# A helical minibinder on the surface of an mRNA interferase

The surface covered by this binder runs from a nonpolar patch of strands and loops to a short, arginine-rich helix. It belongs to an mRNA interferase from the Terrabacteria group, and the 90-residue minibinder lays its first helix across it. All structures and binding outcomes here are computed, not measured.

Target sequence: MRGDVYLADLNPSRGSEQAGIRPVVIVQRNTIDRFTQTVVVVPITGNQRRSRIPGTITIPSGNGGLLQDSVALCYQIVAIDKQRLTRKLGTLSSEYLLMLKEAIKYTLQLDELEDDTAPPTE

Starting binder: DEYEVIYIQLQIGFRDATEELSENYQELKELLEQLEREGTEEVKAQVERTKRLIKKVEALIKDLSIRMPIQLPLVKRERRRRAGRGGGSQ

This is the structural model for those sequences.
Amino acid sequence: MRGDVYLADLNPSRGSEQAGIRPVVIVQRNTIDRFTQTVVVVPITGNQRRSRIPGTITIPSGNGGLLQDSVALCYQIVAIDKQRLTRKLGTLSSEYLLMLKEAIKYTLQLDELEDDTAPPTE
Amino acid sequence: DEYEVIYIQLQIGFRDATEELSENYQELKELLEQLEREGTEEVKAQVERTKRLIKKVEALIKDLSIRMPIQLPLVKRERRRRAGRGGGSQ
Repeated sequence: MRGDVYLADLNPSRGSEQAGIRPVVIVQRNTIDRFTQTVVVVPITGNQRRSRIPGTITIPSGNGGLLQDSVALCYQIVAIDKQRLTRKLGTLSSEYLLMLKEAIKYTLQLDELEDDTAPPTE
Repeated sequence: DEYEVIYIQLQIGFRDATEELSENYQELKELLEQLEREGTEEVKAQVERTKRLIKKVEALIKDLSIRMPIQLPLVKRERRRRAGRGGGSQ
């Protein structure tokens, strides 16, 4: 379900991709779930240096079942096989799920499209 | 179980903290290279302090890796050993 935080096994990985067992948050629209074997997720790290990157959000310990202050890496949004999800940790609060949504929109430049391209038909 | 998930998250936290420290270390090495290329008398003391800090950070990274192995926290678990004695000296 969207907003749920899971431990995921991201091995093997390539290059600078986030590797190993780590938390991920599901960001896929729920209605897609039954049609695919994959799920779209955002990986999470405790490495606070990542918060310097635009389009990340910081999630405090306790939110979503995370035991440490964490950074959601929206720029590494990725589809993974559902079998890589192992354990559910919790669910992000509505506040942080909204912040995550806005960070994803920023990452994909969807906020600019909304700002630049909406010529009114009226 | 709940204790296993907590343990896994603590291991992840240790890994991520070590990664962060290692990246801080690499940043210090890059600073040192920049200062050494500048090579002025003005930065000479800063070069030496940066070298000493780098050595301290290296030792800390190594020490943390040794001192923070996988350990069971205070775990209140019963021994789950339930072995039938099928083979025997009978």

Each mutant is built on and compared with the current lead, initially the starting binder. Residues belong to the binder unless marked as the target's.

## From the basic helix to the nonpolar patch

Glu19→Asp + Glu20→Leu alters two adjacent acids. Glu19 hydrogen-bonds to target Asn47 and pairs with target Arg50, while Glu20 lies along target Asn47 to Arg49 and bonds to the backbone of target Gln48. Predicted affinity is lower. Asp19 hardly reaches the target and Leu20 cannot make the backbone bond, so lost polar contacts are the likely cost.

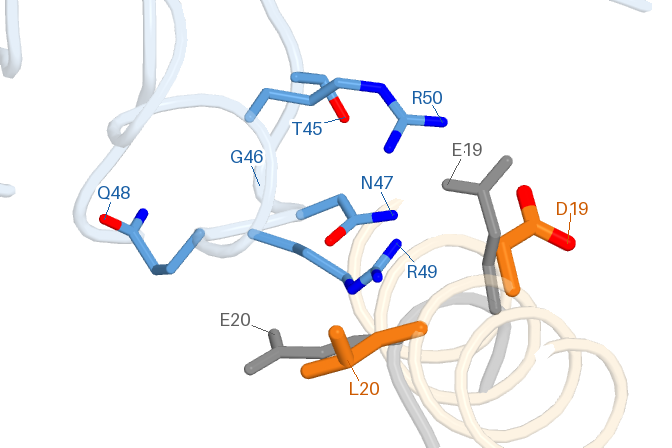
Glu19→Asp + Glu20→Leu near target Asn47 to Arg50, with old side chains gray, new ones orange and target residues blue. The close-ups each come from a single predicted structure, whose polar contacts are dashed; the text counts only contacts that most of the models share.

In Ile12→Leu + Glu23→Asn, the isoleucine rests on target Ile21 and Pro23, and the glutamate bonds to target Asn47, Arg49 and Arg50. The modelled interaction gets much weaker. Leu12 only brushes the patch, and Asn23 leans on target Arg49 without the hydrogen bond or salt bridges. Both shape and charge may contribute.

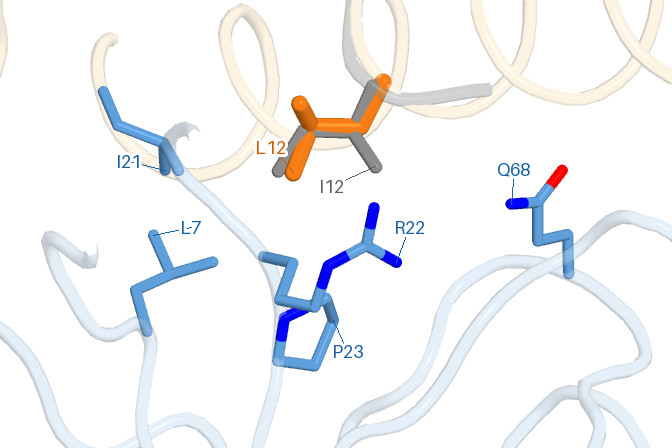
Ile12→Leu beside target Leu7, Ile21 and Pro23.

Asp1→Trp + Arg15→His replaces residues that hydrogen-bond to target Arg87 and the backbone of target Ile21, respectively. The pair is predicted to be harmful. Both bonds vanish, the binder shifts, and Ile8 leaves target Leu7, suggesting that at least one swap disturbs how the helix sits.

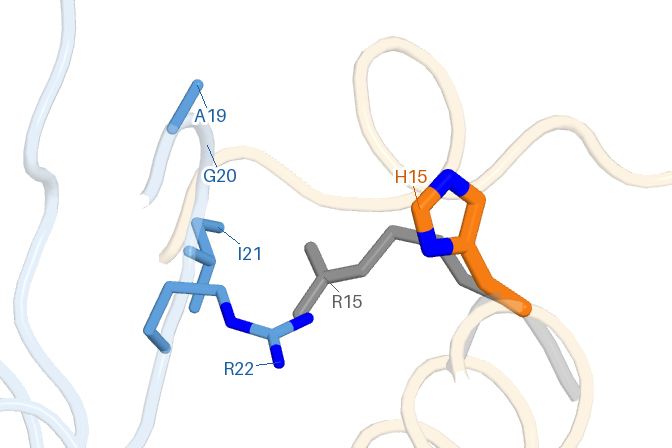
Arg15→His near target Ile21 and Arg22.

Glu4→Asp + Gly13→Asn changes an acid paired with target Arg87 and a glycine grazing target Gln68. Predicted affinity is essentially unchanged, and the swaps are not kept. Asp4 loses the salt bridge, while Asn13 bonds to target Gln68 and the backbone of target Leu67. Gain and loss may cancel.

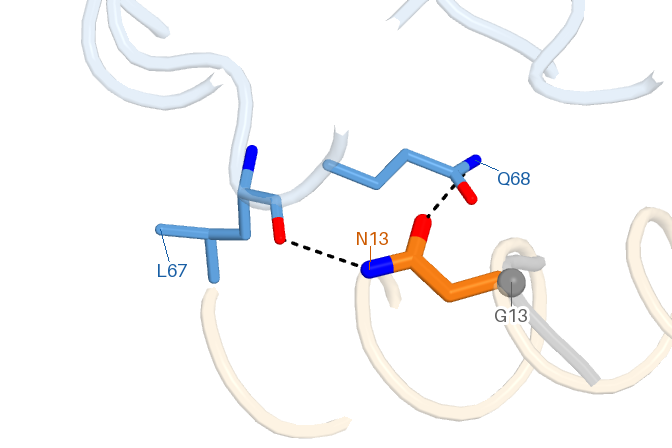
Gly13→Asn beside target Leu67 and Gln68.

Gly13→Leu + Glu23→Ala combines that same glycine position with the acid bridging target Arg49 and Arg50. This mutant is expected to be a weaker binder. Leu13 settles against target Gln68, but the binder moves, and the polar bonds of both Glu23 and Glu19 disappear. The added packing apparently cannot repay that loss.

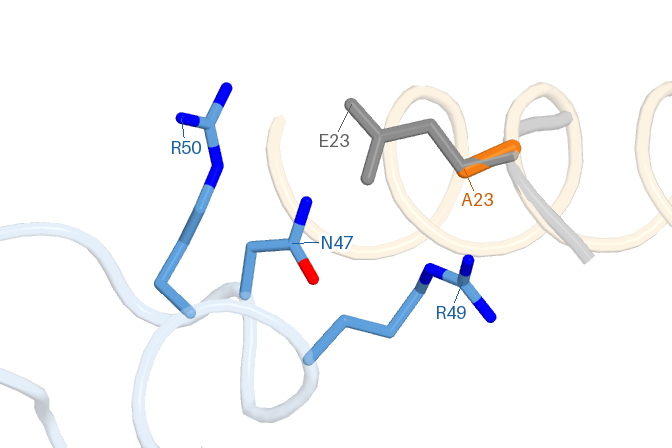
Glu23→Ala facing target Asn47, Arg49 and Arg50.

## The loop before the basic helix

Asp16→Gly + Glu27→Lys removes an aspartate bonded to the backbone of target Gly46 and reverses a charge paired with target Arg49 and Arg52. It is expected to reduce affinity sharply. The binder can no longer be placed reliably. A lost anchor, a more flexible helix and repulsion from the arginines are all plausible causes.

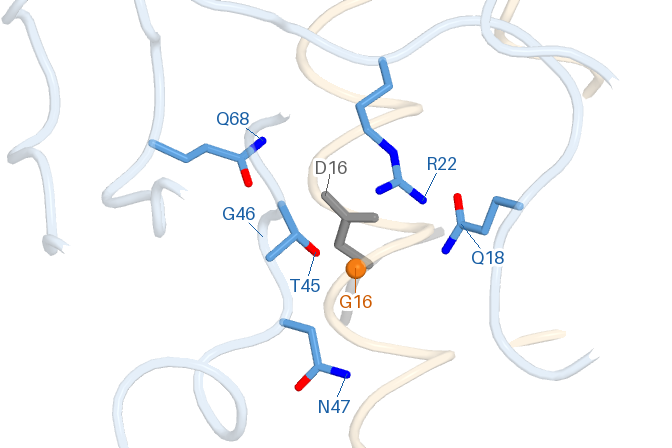
Asp16→Gly near target Arg22, Thr45 and Gly46.

Gly13→Ser + Asp16→Asn adds a hydroxyl near target Gln68 and turns the acid against target Gly46 into an amide. Predicted affinity is far lower, and the binding geometry is uncertain. Asparagine is about the size of aspartate, which hints that the carboxylate itself matters, although Ser13 may share the blame.

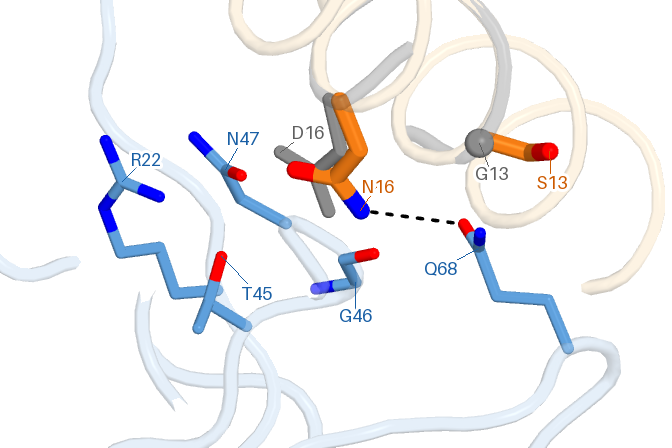
Gly13→Ser + Asp16→Asn near target Arg22, Gly46 and Gln68.

## The nonpolar patch and the binder's second helix

In Gln9→Ile + Ile12→Tyr, the glutamine bonds to the backbone of target Gly65 and Leu67, and the isoleucine covers target Ile21 and Pro23. The modelled interaction gets weaker. Ile9 still touches target Leu67 but has no amide for those bonds. Tyr12 spreads over target Leu7, Arg22 and Pro23, and Arg15 loses its backbone bond. The missing hydrogen bonds may outweigh the new contacts.

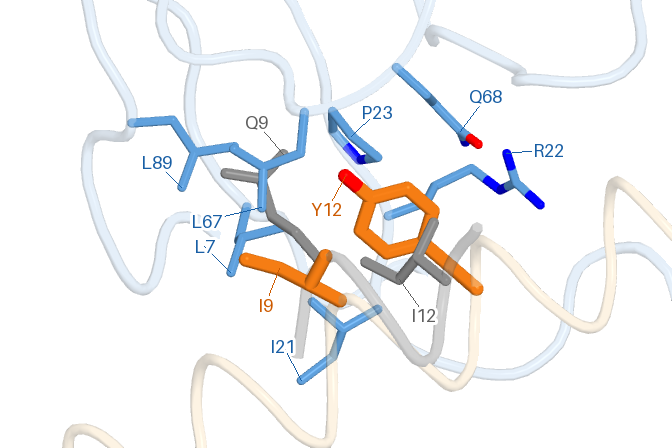
Gln9→Ile + Ile12→Tyr among target Leu7, Pro23, Leu67 and Leu89.

Leu10→Met + Leu60→Lys changes a leucine in each of the first two helices, neither in lasting contact with the target. The pair is expected to enhance affinity, and this mutant becomes the current lead. Neither new residue engages the target steadily in this model, so contacts do not explain the gain.

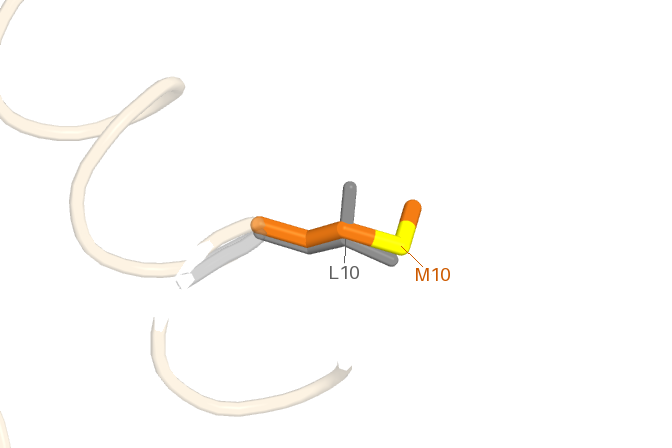
Leu10→Met, with no target residue close enough to draw.

Ile12→Thr + Leu64→Phe alters the residue over target Ile21 and Pro23, along with a second-helix leucine lacking a regular target partner. Predicted affinity is lower. Thr12 bonds to the backbone of target Ile21, which Arg15 releases, and touches target Arg22. Reduced nonpolar cover could be responsible, but so could Phe64 acting within the binder.

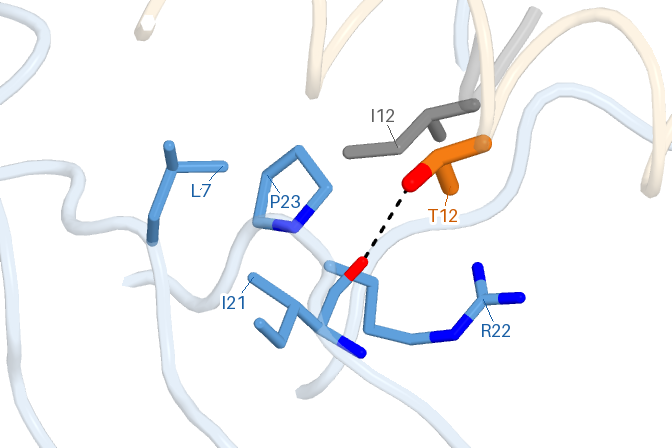
Ile12→Thr beside target Ile21, Arg22 and Pro23.

## Around target Gly46 and Arg49

Glu23→Gln + Asn24→Asp moves a negative charge one position along, from the partner of target Arg49 and Arg50 to a site hydrogen-bonded only to target Arg49. The move is predicted to be harmful. Gln23 keeps the bond to target Asn47 but loses its salt bridges, while Asp24 pairs with target Arg49. The charge seems more useful where it reaches both arginines.

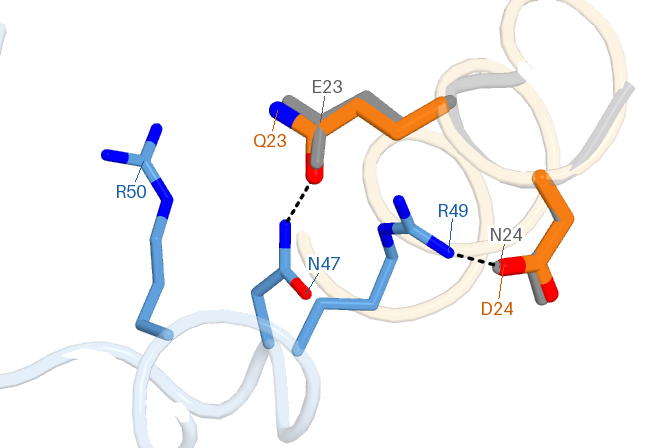
Glu23→Gln + Asn24→Asp facing target Asn47, Arg49 and Arg50.

Glu19→His + Glu20→Gly replaces the acids that engage target Asn47 through Arg50. The result is expected to be a much weaker binder. Both new residues merely skim the surface, and Ile12 slips off target Pro23. Lost bonds probably account for much of this, and glycine may also loosen the helix.

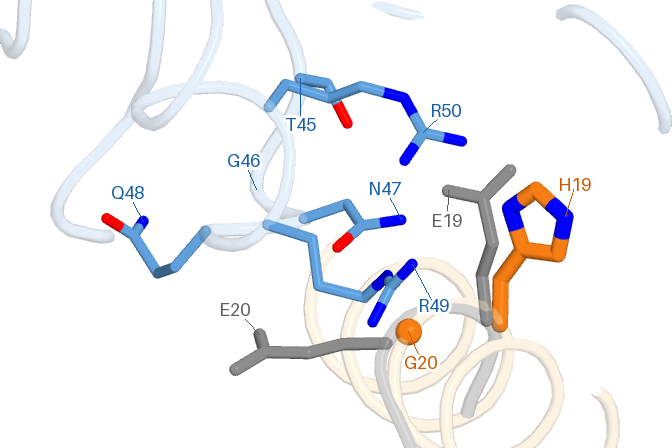
Glu19→His + Glu20→Gly along target Thr45 to Arg50.

Asp1→Trp + Asp16→Leu puts nonpolar side chains at positions bonded to target Arg87 and Gly46. The modelled interaction gets far weaker, and no dependable arrangement emerges. Leucine cannot reproduce the aspartate's side-chain hydrogen bond, which fits an anchoring role for Asp16, though Trp1 may contribute.

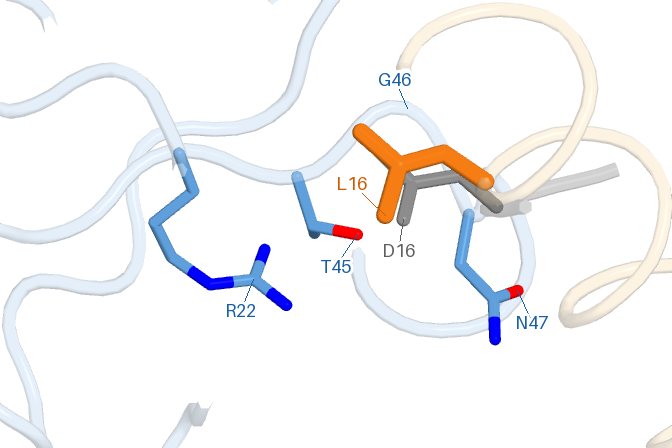
Asp16→Leu laid onto the earlier design's pose, near target Arg22 and Gly46.

In Asn24→Leu + Ser89→Arg, the asparagine hydrogen-bonds to target Arg49, while the serine in the tail has no settled target contact. Predicted affinity is higher, and both swaps join the current lead. Leu24 lies against target Arg49, Asp16 gains a salt bridge to target Arg22, and Arg89 finds no steady partner. Arginine's hydrocarbon stem may suit leucine, although neither swap is tested alone.

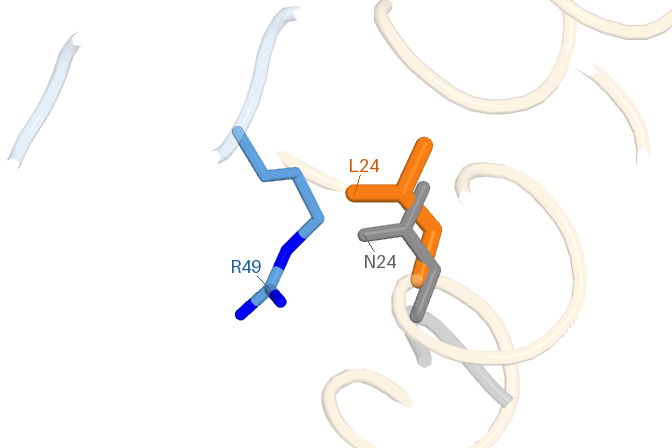
Asn24→Leu beside target Arg49.

Glu20→Leu + Glu27→Asp changes the acid bonded to the backbone of target Gln48 and shortens the one spanning target Arg49 and Arg52. This is expected to reduce affinity greatly. Leu20 loses the backbone bond, Asp27 pairs only with target Arg49, and Leu24 comes away from that arginine. Both polarity and reach appear to count here.

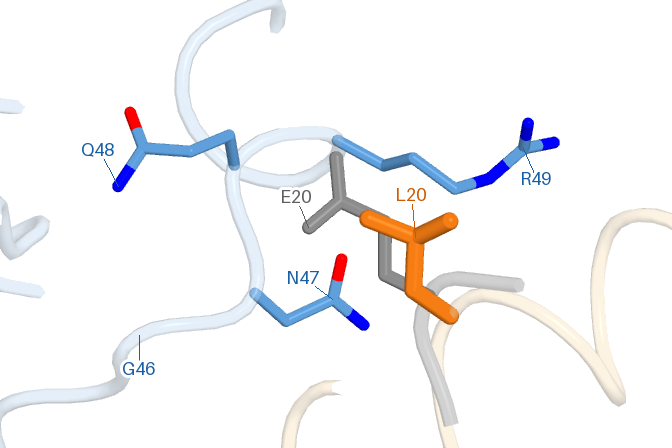
Glu20→Leu near target Asn47, Gln48 and Arg49.

Leu24→Pro + Lys60→Glu replaces the leucine against target Arg49 and a lysine that, in the current lead, hydrogen-bonds to target Gln68. The combination is predicted to be very harmful. Pro24 still touches the arginine, but Glu60 makes no lasting contact and Asp16 loses its salt bridge. Proline may also distort the helix, since it lacks a backbone amide hydrogen.

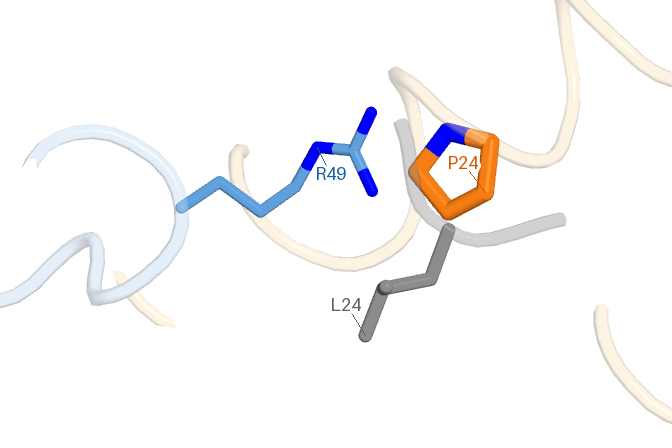
Leu24→Pro beside target Arg49.

## The strand edge at target Ile21

Ile12→Thr + Arg15→Lys changes two neighbors of target Ile21, one packed against it and one bonded to its backbone. The pair is predicted to be harmless but offers no gain, and the current lead stays. Thr12 takes over the backbone bond and touches target Arg22, while Lys15 disengages. Withdrawing a positive charge from beside that arginine may offset the lost packing.

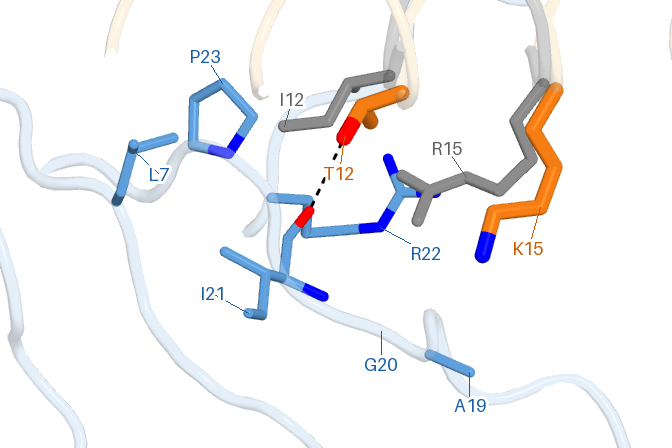
Ile12→Thr + Arg15→Lys near target Ile21, Arg22 and Pro23.

## The interface as a whole

The best design carries Leu10→Met + Asn24→Leu + Leu60→Lys + Ser89→Arg. It is expected to be a much stronger binder than the starting design, and its interface is modelled with confidence.

Final binder: DEYEVIYIQMQIGFRDATEELSELYQELKELLEQLEREGTEEVKAQVERTKRLIKKVEAKIKDLSIRMPIQLPLVKRERRRRAGRGGGRQ

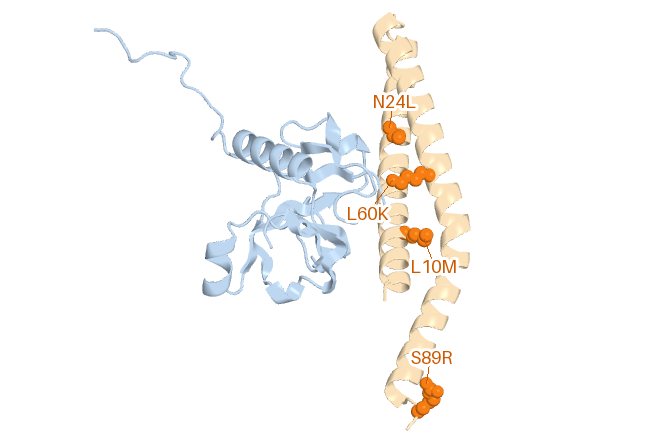
The final complex, with the target pale blue, the binder pale orange and side chains that differ from the start as orange spheres.

Because the swaps come in pairs, preferences at single positions are inferences. The predictions favor an acidic helix face toward the target's basic helix. They point to aspartate at binder position 16, against target Gly46 and Arg22, and to glutamates at 19, 20, 23 and 27, long enough to reach the target's backbone and arginines. Leucine suits position 24, alongside target Arg49.

Over the nonpolar patch, they favor Gln9 for its bonds to the target backbone and Ile12 for its fit, with threonine tolerated there in company with Lys15. Met10, Lys60 and Arg89 accompany the predicted gains, though only Lys60 has a steady target contact in the final model. The predictions argue against replacing Asp16, shortening or neutralizing the glutamates facing the basic helix, and putting glycine or proline into that acidic stretch.